The starting design is a 71-residue minibinder that rests its first two helices against a TNase-like domain-containing protein. All structures and binding effects described here are computed, not measured.

Target sequence: MKELYIYRVKSVHKVVDGDTIDVDIDLGFDISVTKRVRLAGIDTPESRTKNKYEKKLGLESKEWLKKQLEGVKSILIKTELPNSTEKYGRILGWLYINDDPKSVNDHMIEQGYAWFYMGDTKVKDFDLLENRRKNQ

Starting design: MDLSKFTPRQQRAFRRGVRQGRAYLRAGEYDLAIVVAEFGVASSLPRRLRAAFRAMLRYFRYRKRLARAAQ

Modelled complex:
């Protein structure tokens, strides 16, 4: 079993995209670090694309995520490595809010704001996301 | 299934999808397990791998029905 590390989020600087946020992580002792976090296991439509349909869905995923983080009691990030980064310096993790045992990552898949990420050459299936939203 | 005829990228995507779908099933997350299988069916993976996800989808839906009937 891989060991997971859990970090408390002190504050959210911004929601960069539907699967990416900038946060201050509380290390205790009045120490914090600013990190960009990539939500593990998901992919969202691109919000900065020329494709208007994809851009619309990407902005909706981003807005949904922003709303989930407003007014929350607590935010936790679970990751396999405390200082591990993707090549571009991001933390890869699962986001948990309040007392909900299900990650925001999993909620996004379930509610149609993210695809499950398999690391494949998937053709983007926008209808899958919209159909998921309808069948809530 | 013998995965040697598929590219390493295809093999990794397939194994990840199977592992995650089974993990959701073990956790009692039937809807998420079904989503994973549906994603695999709709993916750009080769026909034989998509067929395996189709079989998983039928099985996960069956397991969801059993769980509902036990309540």
């Amino acid at each position: 079993m891989k060991e997971l590390y859990i970090y408390r989020v002190k504050s959210v600087h911004k929601v960069v995209d539907g699967d990416t946020i900038d946060v201050d992580i509380d290390l205790g002792f009045d120490i914090s670090v600013t990190k960009r976090v990539r939500l593990a296991g998901i992919d969202t439509p691109e919000s900065r694309t020329k494709n208007k349909y994809e851009k619309k869905l990407g902005l909706e995923s981003k807005e949904w995520l922003k709303k989930q983080l407003e007014g929350v009691k607590s935010i936790l990030i679970k990751t396999e490595l405390p200082n591990s980064t993707e090549k571009y310096g991001r933390i890869l993790g699962w986001l948990y809010i309040n007392d909900d045992p299900k990650s925001v990552n999993d909620h996004m898949i379930e509610q149609g704001y993210a695809w499950f990420y398999m690391g494949d050459t998937k053709v983007k299936d926008f209808d899958l996301l919209e159909n998921r939203r309808k069948n809530q | 299934m013998d995965l040697s005829k598929f590219t390493p990228r295809q093999q990794r995507a397939f194994r990840r999808g199977v592992r995650q779908g089974r993990a959701y099933l073990r956790a009692g997350e039937y809807d998420l397990a079904i989503v994973v299988a549906e994603f695999g069916v709709a993916s750009s993976l080769p026909r034989r791998l998509r067929a395996a996800f189709r079989a998983m989808l039928r099985y996960f839906r069956y397991r969801k029905r059993l769980a509902r009937a036990a309540q």

Binder helix 1 runs along a target loop carrying F116, M118 and D120. Helix 2 lays L32 and V35 against target I109, and F39 against target W115, F116 and M118. Binder E29 and E38 form salt bridges with target K102 and R132, respectively.

## Variant 1: F39E

Binder F39, in helix 2, rests against target W115, F116 and M118. True or false: the F39E variant is predicted to bind less tightly than the starting design.

Prediction: False; it binds more tightly. Glutamate gives up M118, keeps both aromatic neighbours and hydrogen-bonds to the F116 backbone. This site probably rewards a partner for the backbone, a role phenylalanine cannot fill. F39E is carried forward.

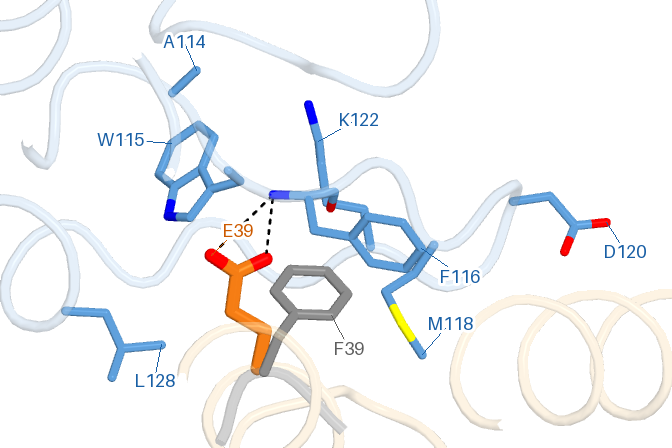
F39E, with the old side chain gray, the new one orange and target residues, including W115, F116 and M118, blue. Only one of the repeated predictions is pictured each time, with dashes for its possible hydrogen bonds; the discussion ignores those that don't recur across predictions.

## Variant 2: R9K

Binder R9, in helix 1, touches target D120 and forms a salt bridge with it. With R9K, does the modelled binder become less sticky than the best design so far?

Prediction: No, it is about equally sticky. Lysine keeps both interactions, suggesting that either positive side chain serves. R9 stays.

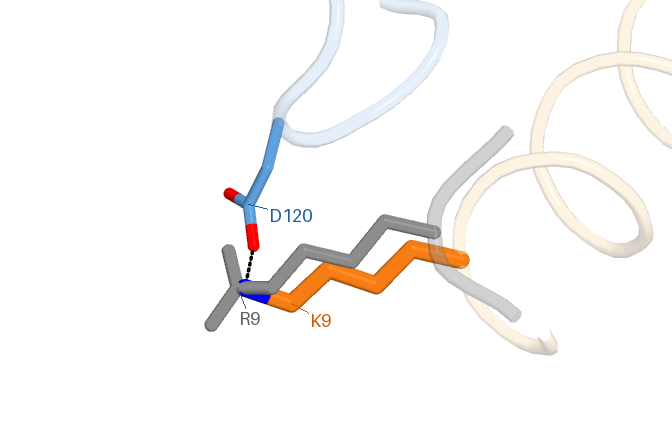
R9K beside target D120.

## Variant 3: E38Q

Binder E38, in helix 2, pairs with target R132. Would E38Q be worth keeping for predicted binding?

Prediction: Not especially; binding barely changes. Neutral glutamine loses the salt bridge and only grazes target L128 and R132, so that bridge seems to contribute little. E38 stays.

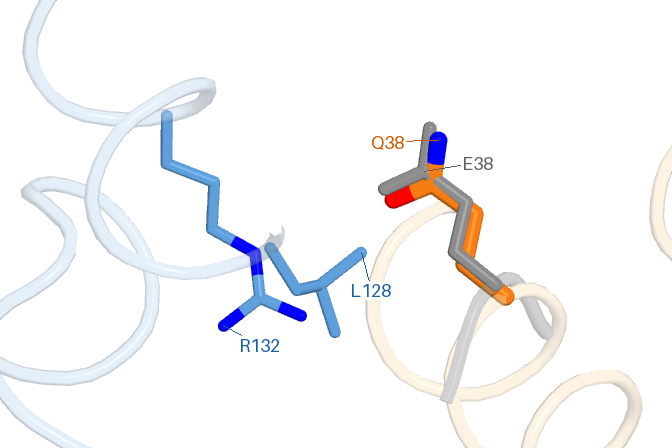
E38Q with target L128 and R132.

## Variant 4: A42T

Binder A42, in helix 2, lightly brushes target V123, D125 and L128. Does A42T leave the computed affinity intact?

Prediction: Yes, affinity is essentially intact. Threonine only skims V123 and D125, apparently adding too little contact to matter. A42 stays.

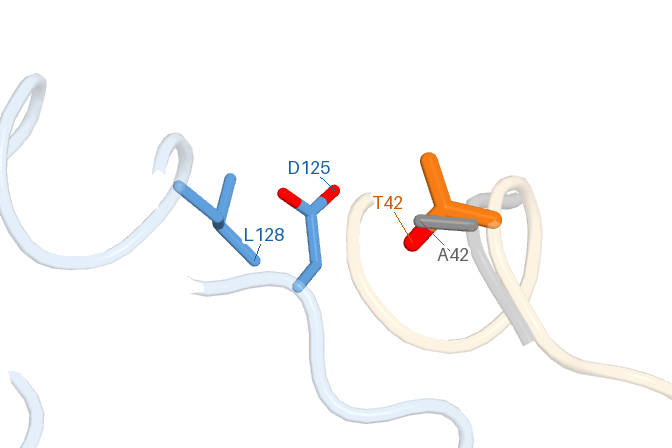
A42T with target D125 and L128.

## Variant 5: V35I

Binder V35, in helix 2, sits against target I109 and R132. Rate the expected effect of V35I: helps, hurts, or neutral?

Prediction: It helps. Isoleucine keeps both contacts and also reaches target E110, although binder E38 loses its bridge to R132. The extra carbon probably fills the space against the target more snugly. V35I joins F39E in the best design so far.

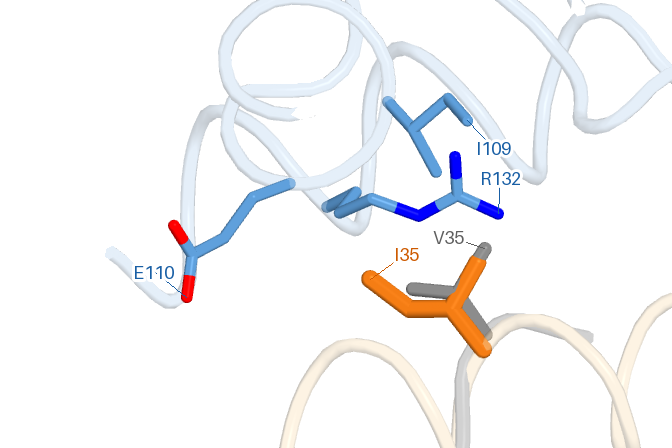
V35I with target I109, E110 and R132.

## Variant 6: A13L

Binder A13, in helix 1, touches target M118. The budget covers only variants that improve predicted binding. Does A13L qualify?

Prediction: It doesn't; binding is flat. Leucine extends the contact to target G119 and D120. Meanwhile, binder E39 gains a salt bridge to target K122 but loses its W115 contact, its F116 hydrogen bond and a bridge it has by now formed with R132. Gains and losses may cancel. A13 stays.

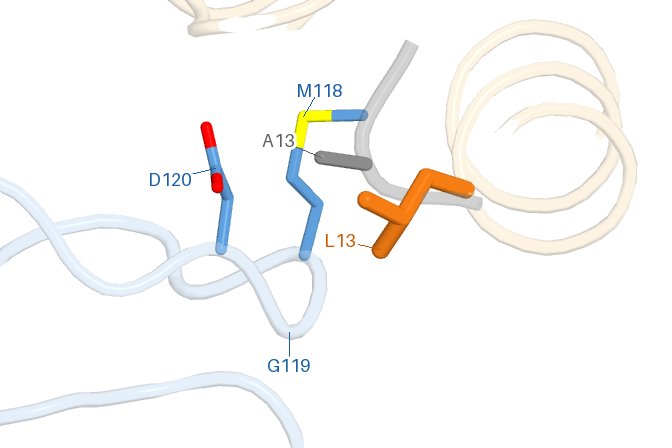
A13L with target M118, G119 and D120.

## Variant 7: E29I

Binder E29, in the loop between helices 1 and 2, bridges to target K102 while lying near the like-charged target E110. True or false: the E29I variant is predicted to bind less tightly than the best design so far.

Prediction: True, it binds less tightly. Isoleucine makes no lasting contact with the target. Losing the attraction to K102 probably outweighs any relief from E110. E29 stays.

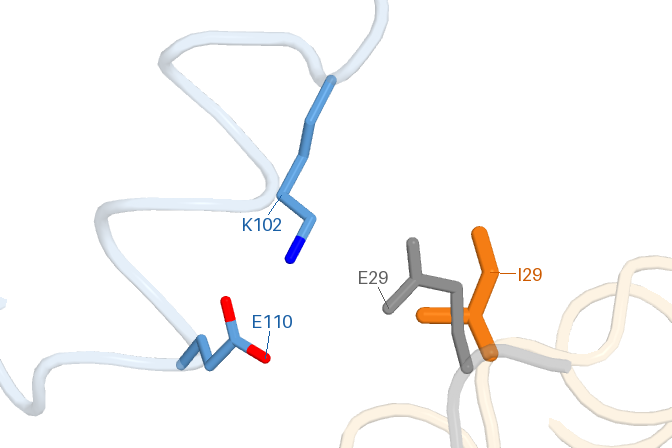
E29I with target K102 and E110.

## Variant 8: L32S

Binder L32, in helix 2, nestles against target D106, I109 and E110. With L32S, does the modelled binder become less sticky?

Prediction: Yes, far less sticky. No reliable bound arrangement emerges, so the new contacts cannot be described. Small, polar serine presumably cannot replace leucine's nonpolar bulk against this target helix. L32 stays.

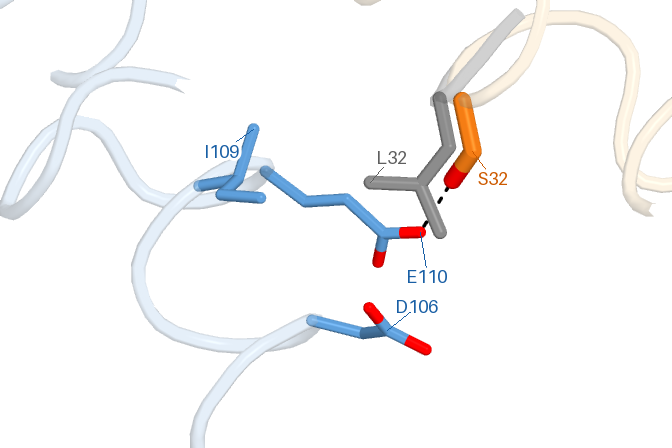
L32S with target D106, I109 and E110.

## Variant 9: E39D

Binder E39 now touches target W115, F116 and L128, hydrogen-bonds to the F116 backbone and pairs with R132. Would E39D be worth keeping for predicted binding?

Prediction: Yes, binding improves. Aspartate retains all of these except the L128 contact. Binder E38 regains its bridge to target R132, and binder S44 gains hydrogen bonds to the target K122 backbone. The shorter acid may let neighbouring residues settle closer. E39D is carried forward alongside V35I.

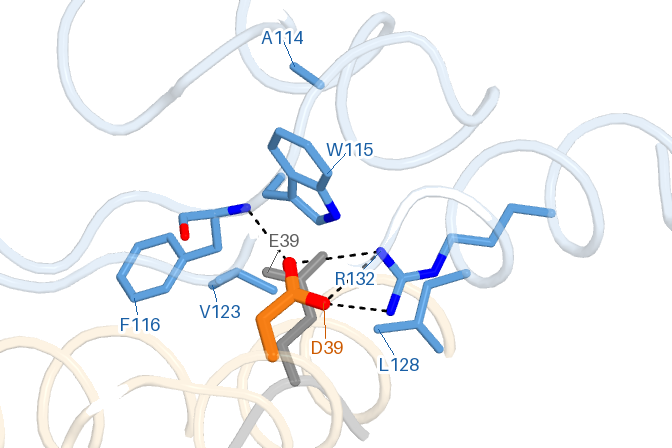
E39D with target W115, F116, L128 and R132.

## Variant 10: A13L with D39

Binder A13 still touches target M118, but the best design so far now carries D39. Does A13L leave the computed affinity intact here?

Prediction: No, affinity drops sharply. Leucine again reaches target M118, G119 and D120. Some new polar contacts form, but binder R9 and R12 lose contacts with target D120, and binder E38 loses its salt bridge. The fit with D39 may leave less room for leucine: a substitution's effect can depend on the rest of the design. A13 stays.

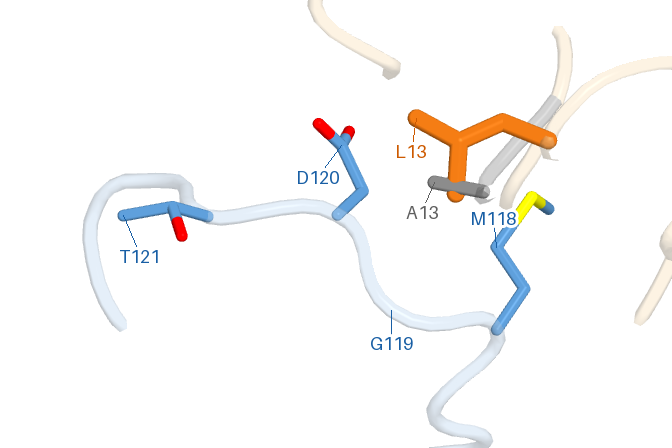
A13L with target M118, G119, D120 and T121.

## Variant 11: L45Q

Binder L45, in the loop after helix 2, leans on target T121. Rate the expected effect of L45Q: helps, hurts, or neutral?

Prediction: Neutral. Glutamine touches target M118 as well as T121, while binder R12 loses its bridge to target D120. A hydrophobic side chain seems optional here. L45 stays.

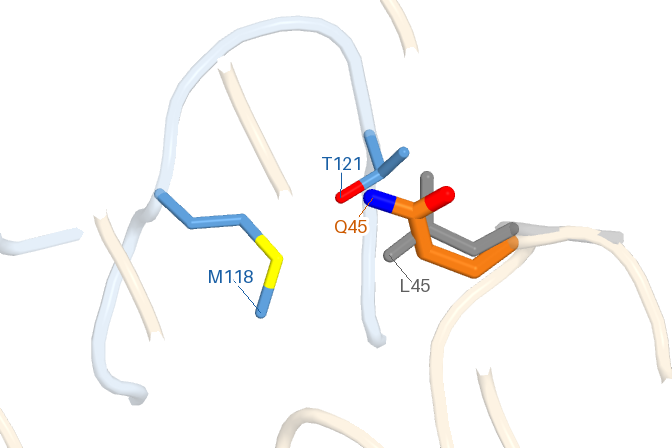
L45Q with target M118 and T121.

## Variant 12: A42E

Binder A42 makes only glancing contact with target K122, V123, D125 and L128. If only gains in predicted binding earn a place, does A42E qualify?

Prediction: It doesn't; binding falls steeply. Glutamate reaches L128 but brings its negative charge close to D125. Binder R12 and R16 also lose their hold on target D120 and M118, respectively. Since threonine is tolerated in an earlier design, repulsion is a likely cause, perhaps with added bulk. A42 stays.

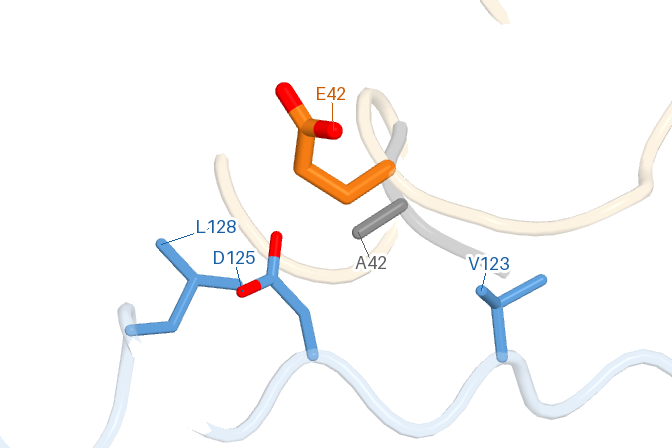
A42E with target V123, D125 and L128.

## Variant 13: E29F

Binder E29 still pairs with target K102, near target E110. True or false: the E29F variant is predicted to bind less tightly than the best design so far.

Prediction: True, binding weakens. Phenylalanine lies against K102 but cannot complement its charge, and binder R12 and E38 lose their salt bridges too. Packing seems a poor replacement for charge here. E29 stays.

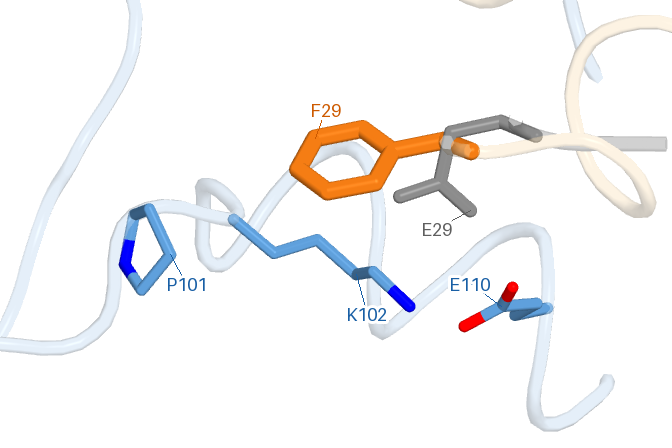
E29F with target P101, K102 and E110.

## Variant 14: L45M

Binder L45 contacts target T121. With L45M, does the modelled binder become less sticky?

Prediction: No, it is about as sticky. Like glutamine, methionine adds target M118 while binder R12 loses its bridge to target D120, possibly an even trade. L45 stays.

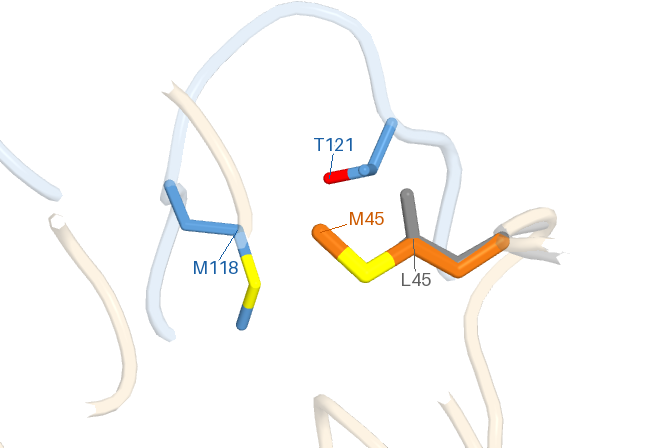
L45M with target M118 and T121.

## Variant 15: E29R

E29R reverses the charge of the binder residue that pairs with target K102, close to target E110. Would it be worth keeping for predicted binding?

Prediction: No, binding declines. Arginine hardly reaches K102 and forms no bridge with E110, while contacts along the target's M118 loop rearrange. A positive charge probably suits the neighbouring lysine poorly. E29 stays.

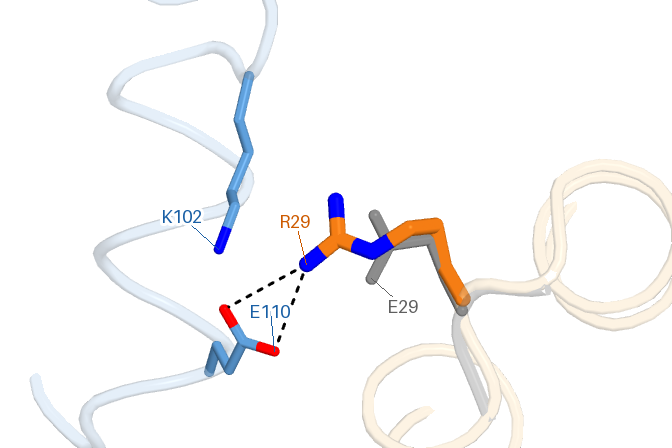
E29R with target K102 and E110.

## Variant 16: E29D

E29D shortens the binder side chain that bridges to target K102, keeping its charge. Does it leave the computed affinity intact?

Prediction: Yes, affinity is about the same. Aspartate only brushes K102, which suggests that negative charge here matters more than a close salt bridge. E29 stays.

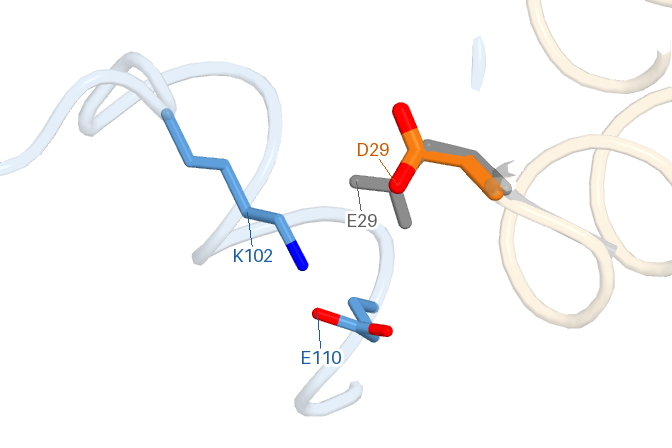
E29D with target K102 and E110.

## Variant 17: L45I

L45I moves the branch point of the binder side chain resting on target T121. Rate its expected effect: helps, hurts, or neutral?

Prediction: Neutral. Isoleucine keeps the T121 contact, consistent with a position that is undemanding about shape. L45 stays.

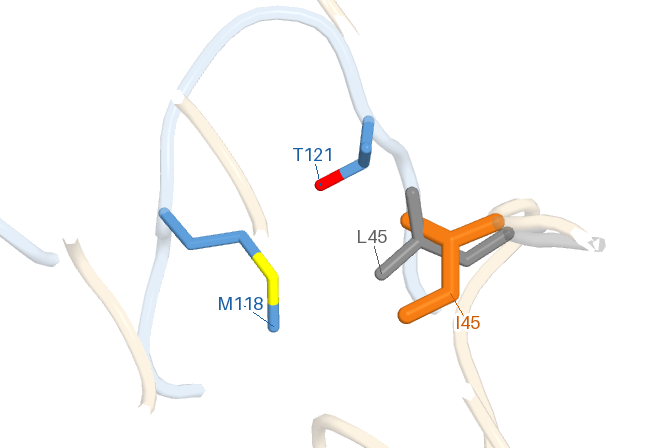
L45I with target M118 and T121.

## Variant 18: D39W

Binder D39 touches target W115 and F116, hydrogen-bonds to the F116 backbone and bridges to R132. On a budget reserved for better predicted binding, does D39W qualify?

Prediction: It doesn't; binding goes far down. Tryptophan lies against target F116 and M118 and hydrogen-bonds to T121, but loses both of aspartate's polar links. The binder shifts, and helix 1 loses contacts with target M118 and D120. The large, uncharged ring probably fits neither the space nor its polar partners. D39 stays.

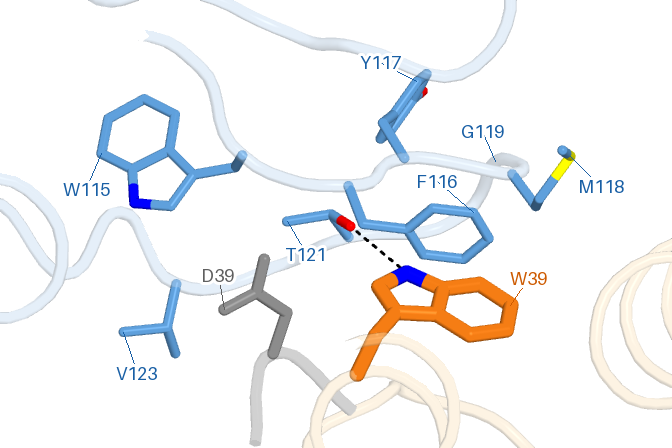
D39W with target W115, F116, M118 and T121.

## The resulting design

The best design overall is variant 9, which differs from the start by V35I and F39D. It is predicted to bind far better than the starting design, with a confidently modelled interface.

Final design: MDLSKFTPRQQRAFRRGVRQGRAYLRAGEYDLAIIVAEDGVASSLPRRLRAAFRAMLRYFRYRKRLARAAQ

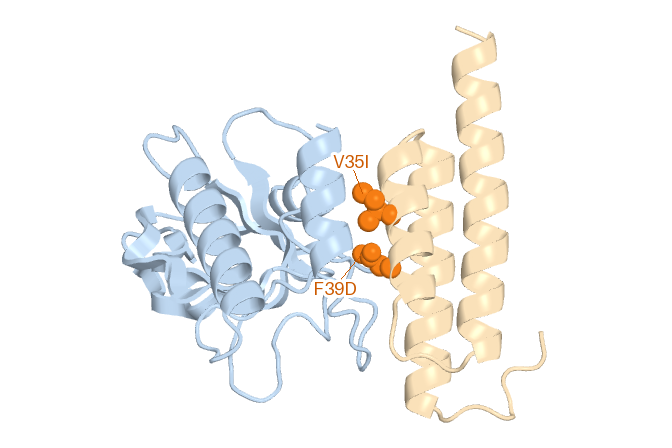
The whole final complex, with the target pale blue, the binder pale orange and the substituted side chains I35 and D39 as orange spheres.

## What this target wants from a binder

The predictions favor substantial aliphatic side chains against the target helix bearing D106, I109 and E110: leucine at binder position 32 and isoleucine at 35. At binder position 39 they favor a short acid that can engage both the target F116 backbone and R132, with aspartate ahead of glutamate and both ahead of the aromatics tried. Binder position 29, near target K102, does best with either acid.

Along the target loop, the modelled interface also uses binder R9 and R12 against target D120, binder A13 and R16 against target M118, and binder S44 against the target K122 backbone. Binder Y24 meets target D106, binder Q20 and V36 meet target F116, and binder F53 meets target M118. Of these binder positions, only 9 and 13 are tested: lysine serves at 9, and alanine is the safer choice at 13. Positions 38 and 45 tolerate the substitutions tried, without predicted gain.

The predictions argue against serine at binder position 32, a large aromatic at 39, a hydrophobic or positive residue at 29, leucine at 13 alongside D39, and glutamate at 42, where it faces target D125.